A lone cysteine sits among tyrosines, leucines and acidic side chains on a helical face of CheE, a chemotaxis protein from Brevundimonas. That face is the target for the nanobody followed here.

The target sequence is: MTAPVKTTITSGTAVGTGEGATAVKVVSSLSKKMAEPGGLTVAAIERRSHERLLSHKHDAMQSVERAVSELEQRTARAMAEPDPELYRITSQMLDLAGFFDTGPLYDAGYSLCELLDVMQSRGRWSPDTVRVHVRALRLILKDDCQLTPHSTSLMEGLRAVLEHARKS

The starting nanobody is: QVKLEESGGGLVQAGRSLRLSCAASEHLDSYFRVGWFRQAPGKERESVAVIFGRGGITSYADSVKGRFTISRDNAKKTLYLQMNSLKPEDTAVYYCAAQARGSRGFDSWGQGTQVTVSS

Predicted starting complex, target first:
Amino acid sequence: MTAPVKTTITSGTAVGTGEGATAVKVVSSLSKKMAEPGGLTVAAIERRSHERLLSHKHDAMQSVERAVSELEQRTARAMAEPDPELYRITSQMLDLAGFFDTGPLYDAGYSLCELLDVMQSRGRWSPDTVRVHVRALRLILKDDCQLTPHSTSLMEGLRAVLEHARKS
Amino acid sequence: QVKLEESGGGLVQAGRSLRLSCAASEHLDSYFRVGWFRQAPGKERESVAVIFGRGGITSYADSVKGRFTISRDNAKKTLYLQMNSLKPEDTAVYYCAAQARGSRGFDSWGQGTQVTVSS
């Protein structure tokens, strides 16, 4: 763990890696190294770090979009039996969505994983409850993952669906 | 919160097998999910295998599917990764990790164990 020396800048917590040993940086020793010819200034390093973070977020959100599209395709079909790919796709989406502030998107995906676990644990399968979650994921993405009265209502609905599944 | 400690890493020839263990200080089936991650030199850390919830649904990275098996012994508070048909590309530090319920992402990590697969 390195104490930041001068500027640490990027938004809040750990971004760009999974989790755990999150690190931020660095100024005094970096400034000394940067005094060499051709070196980057502290401001340029901060700008490059910010640009890389935005690029990683963009790529991650494209993958989240593909994941939601695949969930939609699989759940549009008749689902007479549980589809183990639903969990895999959703779990991997959470890994990507957890790196960034994705607002209610993470919570909706988390709720879907909980629903799938409950249904498997009880040996029951309700494809309509899965479709409700997938629809919510799509609507949240369309709102750019913003926390709004609309997304709040969606999440309240998902909570109710999940609580009902736990009691059945 | 949960303390995680990996063991079982080492040097192994390609095509052989290795079994990793992760000792936990708490029962793992109460966590949202637990799993194995790996990081090769110069690469991003990636998910290898995950067990989800009390139901025990498993998920694997495409690169290890069919060769690796994750399992959990809740009574012994231990997570396992059986790695068969090892390839040089599997060379990495392997980490055990857990995500507490209510957390966003894996929030407990082991220190890692080195696996080196020689040609």

Every structure and outcome below comes from a model's predictions, and none is measured. Residues are numbered sequentially along each chain, without an antibody numbering scheme.

At the start, the binder's CDR1 loop sets Phe32 against that cysteine, Cys113, while its Arg33 forms a salt bridge with target Asp95. CDR2 lies along target Tyr87 and Asp117, and CDR3 reaches target Tyr106 and Tyr110. Each candidate is built on, and compared with, the best design so far: the baseline.

## Candidate 1: all three loops

As long as Phe32Leu, Arg54Thr and Asp107Tyr are included together, the binder is predicted to fall far short of the baseline. In CDR1, Phe32 rests against target Leu94, Tyr110, Cys113 and Glu114, whereas leucine keeps only Tyr110. In CDR2, position 54 loses its backbone hydrogen bond to target Asp117.

The new CDR3 tyrosine gains a hydrogen bond to target Asp95, and CDR2 picks up packing as the binder shifts. These gains apparently cannot cover the losses, though no single mutation can be blamed. The starting design stays.

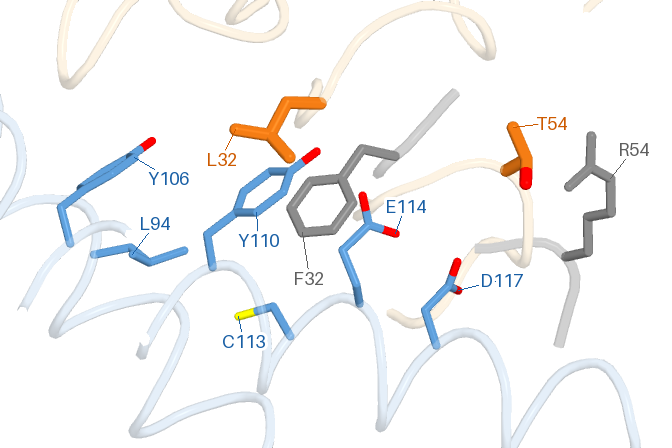
Phe32Leu and Arg54Thr, with old side chains in gray, new ones in orange, and target residues including Tyr110, Cys113 and Asp117 in blue. These views use one predicted model apiece and draw its polar contacts as dashes; the text goes by what most predictions agree on, which may be fewer bonds.

## Candidate 2: moving a branch

The predicted outcome of Ile57Leu, in CDR2, is better engagement of the target. Both side chains lean on target Tyr87 and Gln120, and the shifted binder even loses a hydrogen bond from its Gly105 backbone to target Tyr106. Leucine branches farther from the backbone and may fit more comfortably, but the contacts do not explain the gain. Leu57 joins the baseline.

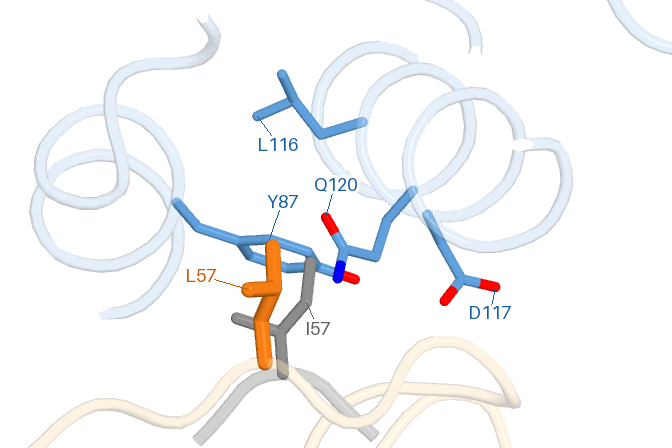
Ile57Leu beside target Tyr87, Leu116, Asp117 and Gln120.

## Candidate 3: methionine at 32

The Phe32Met variant is expected to bind less tightly than the baseline. Methionine holds on to target Tyr110 but lets go of Leu94, Cys113 and Glu114, and CDR2 contacts rearrange as the binder moves. A flexible chain probably covers this patch less well than a flat ring. Phe32 stays.

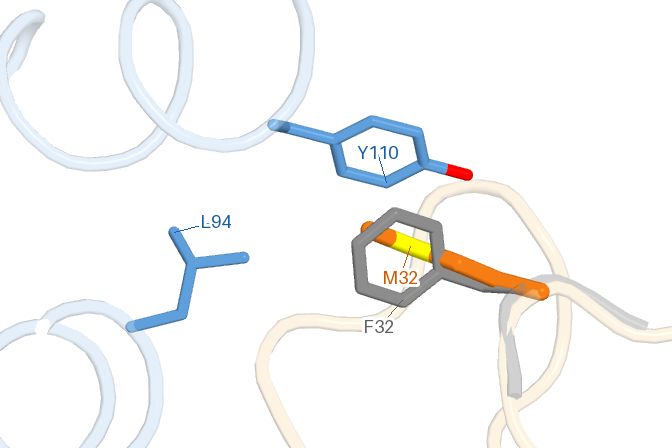
Phe32Met near target Leu94 and Tyr110, with the old binder laid onto the new pose.

## Candidate 4: removing a CDR3 charge

With Arg104Ile included, the binder is predicted to outbind the baseline. Arginine makes a salt bridge to target Asp107, hydrogen bonds to the backbone of target Gly103 and lies against target Tyr106. Isoleucine gives up the polar links, keeps Tyr106 and adds target Gly98.

Exposed salt bridges compete with water, so a compact nonpolar contact may be worth more here. The accompanying shift also brings binder Leu57 onto target Leu116, and binder Phe52 off target Ser91 and onto Glu114 and Asp117. Ile104 is carried forward.

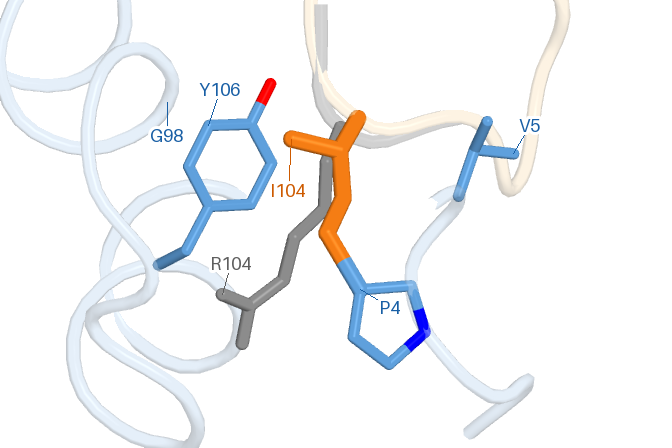
Arg104Ile near target Gly98 and Tyr106, with the old binder laid onto the new pose.

## Candidate 5: three phenylalanines

The computed outcome of Phe32Gly, Phe52Leu and Phe106Tyr is a large loss. In the baseline, the binder's rings at 32 and 52 both touch target Cys113 and Glu114, while its Phe106, in CDR3, only grazes target Asp95. The variant cannot be placed reliably, so its contacts are unknown. Stripping the side chain from position 32 is a plausible cause, but is not isolated. All three are dropped.

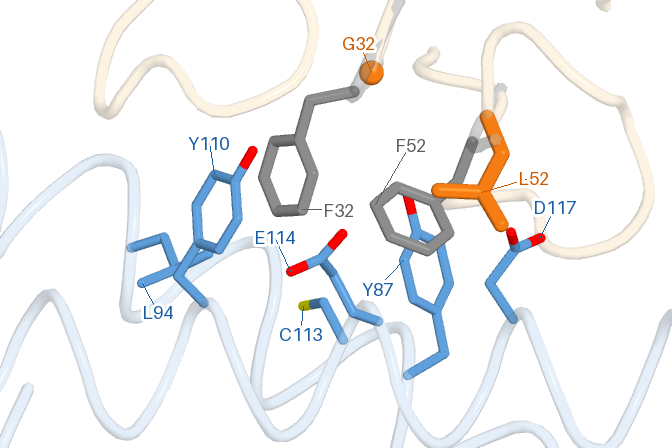
Phe52Leu and Phe32Gly, overlaid on the earlier pose, near target Tyr87, Tyr110 and Cys113.

## Candidate 6: an acid in CDR2

The Ser59Asp variant is expected to bind far less tightly than the baseline. Serine tucks against target Tyr87 and Arg88, and although an acid beside arginine looks attractive, no dependable complex emerges. Perhaps the spot cannot accommodate a larger, charged group that needs to stay hydrated. Ser59 remains.

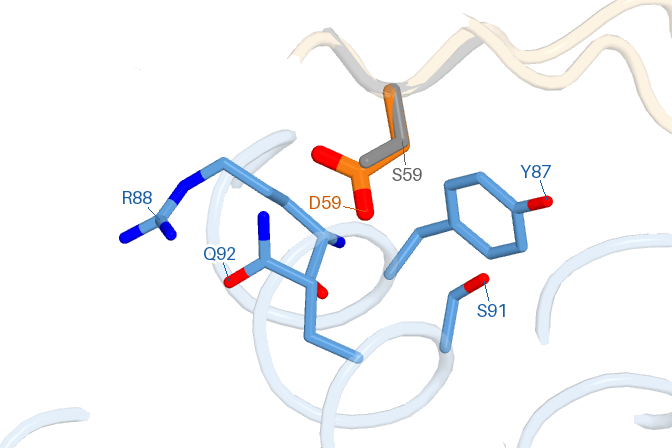
Ser59Asp, overlaid on the earlier pose, near target Tyr87, Arg88, Ser91 and Gln92.

## Candidate 7: a ring at 57

As long as it carries Leu57Phe, the binder is predicted to underperform the baseline. The ring keeps leucine's contacts with target Tyr87, Leu116 and Gln120 and adds Pro84. However, binder Phe52 slides off target Glu114 and Asp117, and binder Gly55 loses a backbone hydrogen bond to target Ser121. The extra bulk seems to displace the rest of CDR2, and leucine is retained.

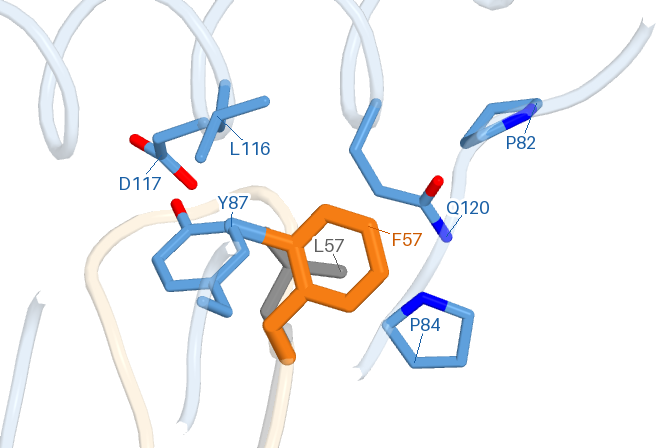
Leu57Phe among target Pro84, Tyr87, Leu116 and Gln120.

## Candidate 8: an acid in CDR1

The modelled outcome of Ser30Asp is essentially no change. The binder shifts, but neither side chain makes lasting contact with the target, which probably explains why the charge is tolerated. The baseline stands.

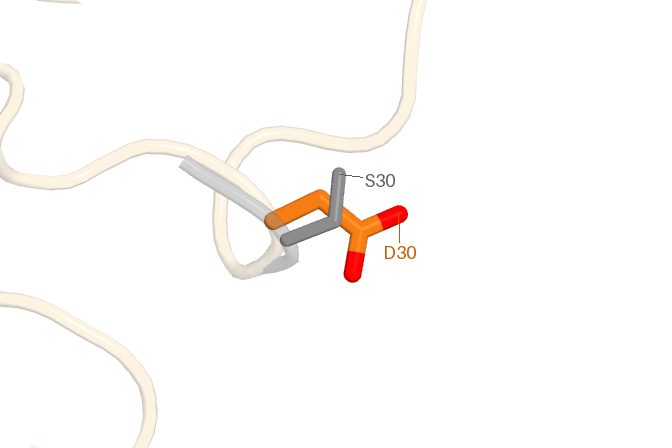
Ser30Asp, with no target residue close enough to draw.

## Candidate 9: alanine at 103

The Ser103Ala variant is expected to bind about as well as the baseline. Either residue at this CDR3 position merely brushes target Tyr106 and Tyr110, so the serine hydroxyl appears to contribute little. The mutation is not kept.

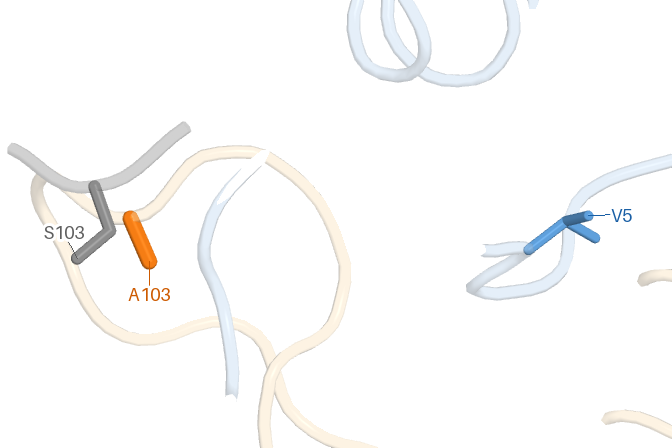
Ser103Ala with target Val5.

## Candidate 10: a hydroxyl at 52

With Phe52Tyr in CDR2, the binder is predicted to trail far behind the baseline. The ring still meets target Tyr87, Cys113 and Asp117, but loses Glu114 as the pose changes. That modest difference hardly explains so large a drop, although a partly buried hydroxyl without a partner could be costly. The baseline is unchanged.

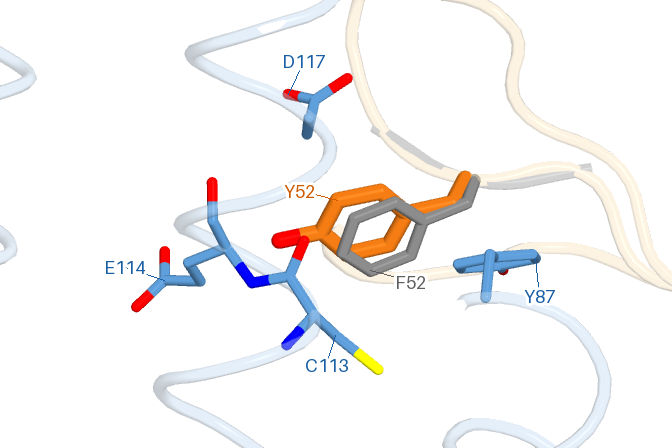
Phe52Tyr against target Tyr87, Cys113, Glu114 and Asp117.

## Candidate 11: threonine at 104

The predicted outcome of Ile104Thr is a large loss of engagement. Threonine still touches target Tyr106 but no longer reaches Gly98. The backbone hydrogen bond from binder Gly105 to target Tyr106, present again in the baseline, also disappears. Threonine is branched like isoleucine but smaller and more polar, suggesting that this spot rewards nonpolar bulk. Ile104 stays.

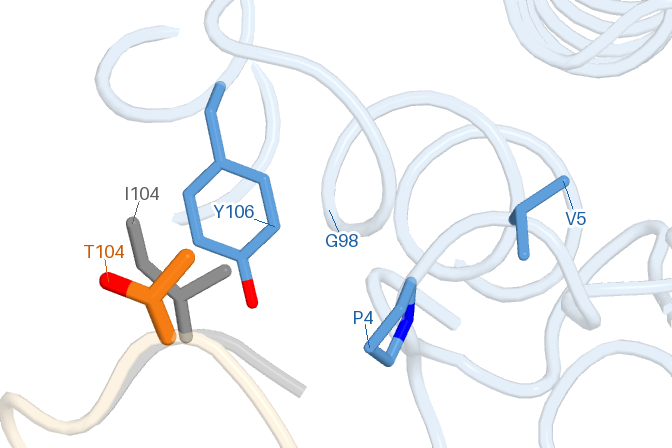
Ile104Thr near target Pro4, Val5, Gly98 and Tyr106.

## Candidate 12: two acids and a valine

The variant combining Asp29Glu, Ser30Asp and Phe52Val is expected to bind more tightly than the baseline. The two CDR1 positions have no stable target contact before or after. Valine keeps target Tyr87 and Asp117 while giving up Cys113 and Glu114.

As the binder resettles, its Ser59 and the backbone of framework Tyr60 gain hydrogen bonds to target Gln92, while its Gly55 loses the one to target Ser121. A smaller residue at 52 may allow this seating, though this candidate alone cannot assign credit. All three mutations enter the baseline.

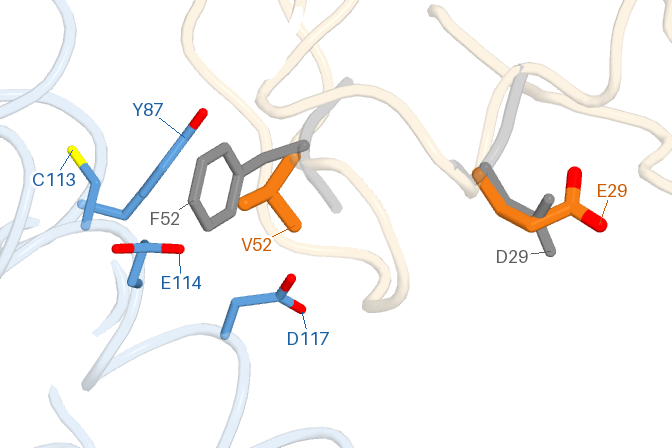
Phe52Val and Asp29Glu, with target Tyr87, Cys113, Glu114 and Asp117.

## Candidate 13: phenylalanine at 52

As long as Val52Phe is included, the binder is predicted to underperform the baseline. The restored ring keeps target Tyr87 and trades Asp117 for Cys113. Meanwhile, binder Leu57 leaves target Leu116, and binder Ser59 loses its hydrogen bond to target Gln92.

Because the CDR1 mutations remain, this reversal isolates position 52. Valine is favored in this background, probably because it lets its neighbors settle, and it stays.

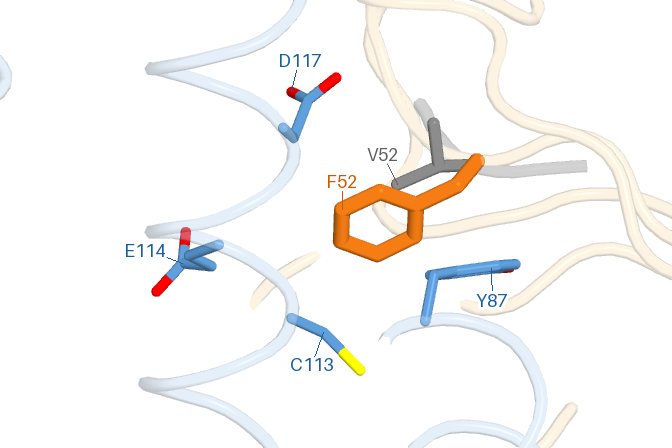
Val52Phe beside target Tyr87, Cys113, Glu114 and Asp117.

## Candidate 14: CDR2 and CDR3 together

The computed outcome of Gly56Asn, Gln99Val and Ala100Trp is a steep loss. In the baseline, the binder's Gly56 backbone hydrogen bonds to target Gln120, its Gln99 does so to target Tyr106, and its Ala100 skims target Tyr110. The variant finds no convincing placement. Valine cannot replace glutamine's side-chain hydrogen bonding, and the other two may cause crowding, but their effects cannot be separated. None is kept.

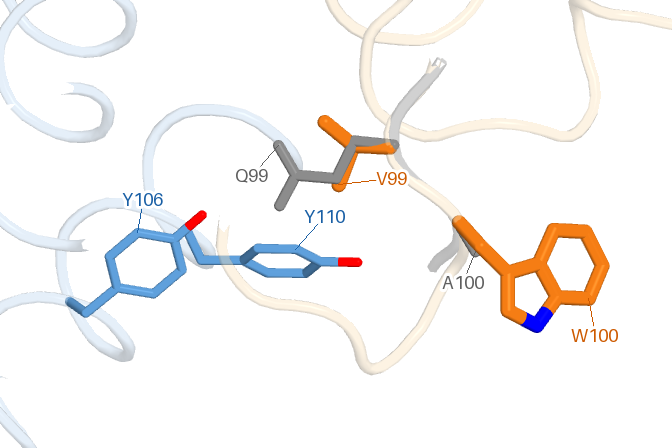
Gln99Val and Ala100Trp, overlaid on the earlier pose, near target Tyr106 and Tyr110.

## Candidate 15: arginine at 55

The Gly55Arg variant is expected to bind much less tightly than the baseline. This CDR2 glycine offers a backbone hydrogen bond to target Asp117. Arginine might seem a natural partner for that acid, yet the binder's position becomes uncertain. The loop may need glycine's small size or unusual backbone angles, and Gly55 remains.

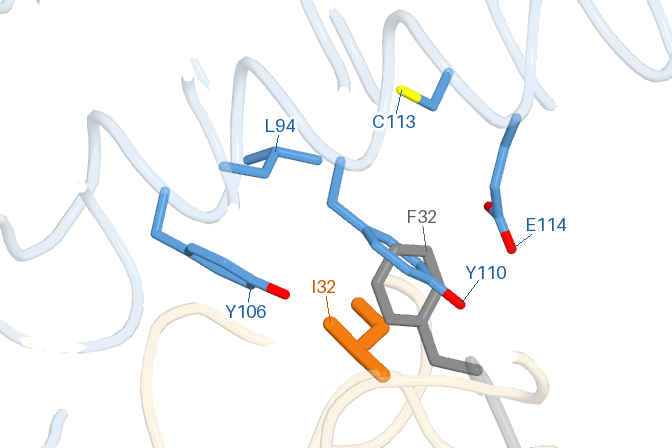
Gly55Arg, overlaid on the earlier pose, near target Asp117, Gln120 and Ser121.

## Candidate 16: isoleucine at 32

With Phe32Ile included, the binder is predicted to fall well below the baseline. The ring's fit across target Leu94, Tyr110, Cys113 and Glu114 gives way to a complex too uncertain to interpret. As with methionine, being hydrophobic seems insufficient. The mutation is discarded.

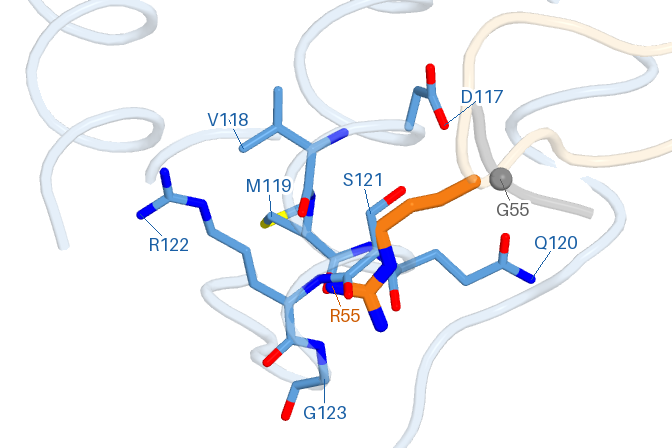
Phe32Ile with target Leu94, Tyr110, Cys113 and Glu114.

## Candidate 17: tyrosine at 32

The modelled outcome of Phe32Tyr is a large loss, with no trustworthy placement on the target. Tyrosine preserves the ring and adds only a hydroxyl, so the patch around target Leu94 and Cys113 may lack the room or a polar partner for it. Phe32 is retained.

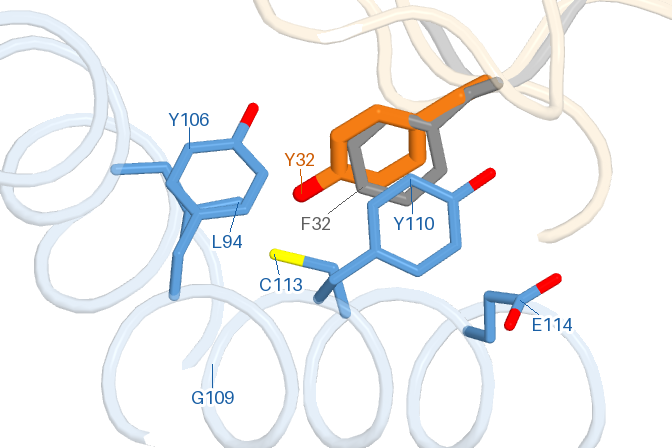
Phe32Tyr, overlaid on the earlier pose, near target Leu94, Gly109, Tyr110 and Cys113.

## The resulting design

The best design overall is candidate 12, which carries Asp29Glu, Ser30Asp, Phe52Val, Ile57Leu and Arg104Ile. It is predicted to engage CheE far better than the starting nanobody, through a confidently modelled interface.

Its sequence is: QVKLEESGGGLVQAGRSLRLSCAASEHLEDYFRVGWFRQAPGKERESVAVIVGRGGLTSYADSVKGRFTISRDNAKKTLYLQMNSLKPEDTAVYYCAAQARGSIGFDSWGQGTQVTVSS

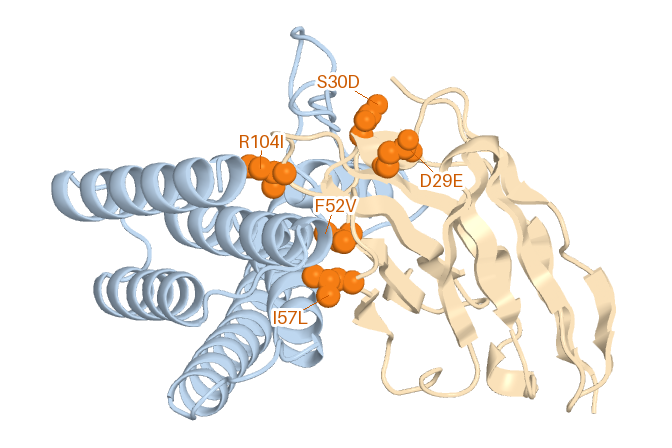
The whole final complex, with the target in pale blue, the binder in pale orange and side chains that differ from the start as orange spheres.

## What CheE wants from a binder

The predictions favor closely fitted nonpolar side chains on all three loops. Binder position 32 wants phenylalanine against target Leu94, Tyr110, Cys113 and Glu114. Around target Tyr87, valine at 52 and leucine at 57 fare better than rings. At 104, isoleucine suits target Gly98 and Tyr106 better than arginine or threonine.

Polar contacts surround these anchors, though most are not tested individually. Binder Arg33 and Arg101 pair with target Asp95 and Glu114, respectively, and binder Ser59 and Gln99 hydrogen bond to target Gln92 and Tyr106. The CDR2 backbone holds target Asp117 and Gln120, and the CDR3 backbone holds target Tyr106 and Tyr110.

Binder positions 30 and 103 tolerate the mutations tried. Within the interface, the predictions argue against replacing the binder's Phe32, adding a hydroxyl to a ring at 52, or putting arginine at 55 or aspartate at 59, even with an opposite charge nearby on the target.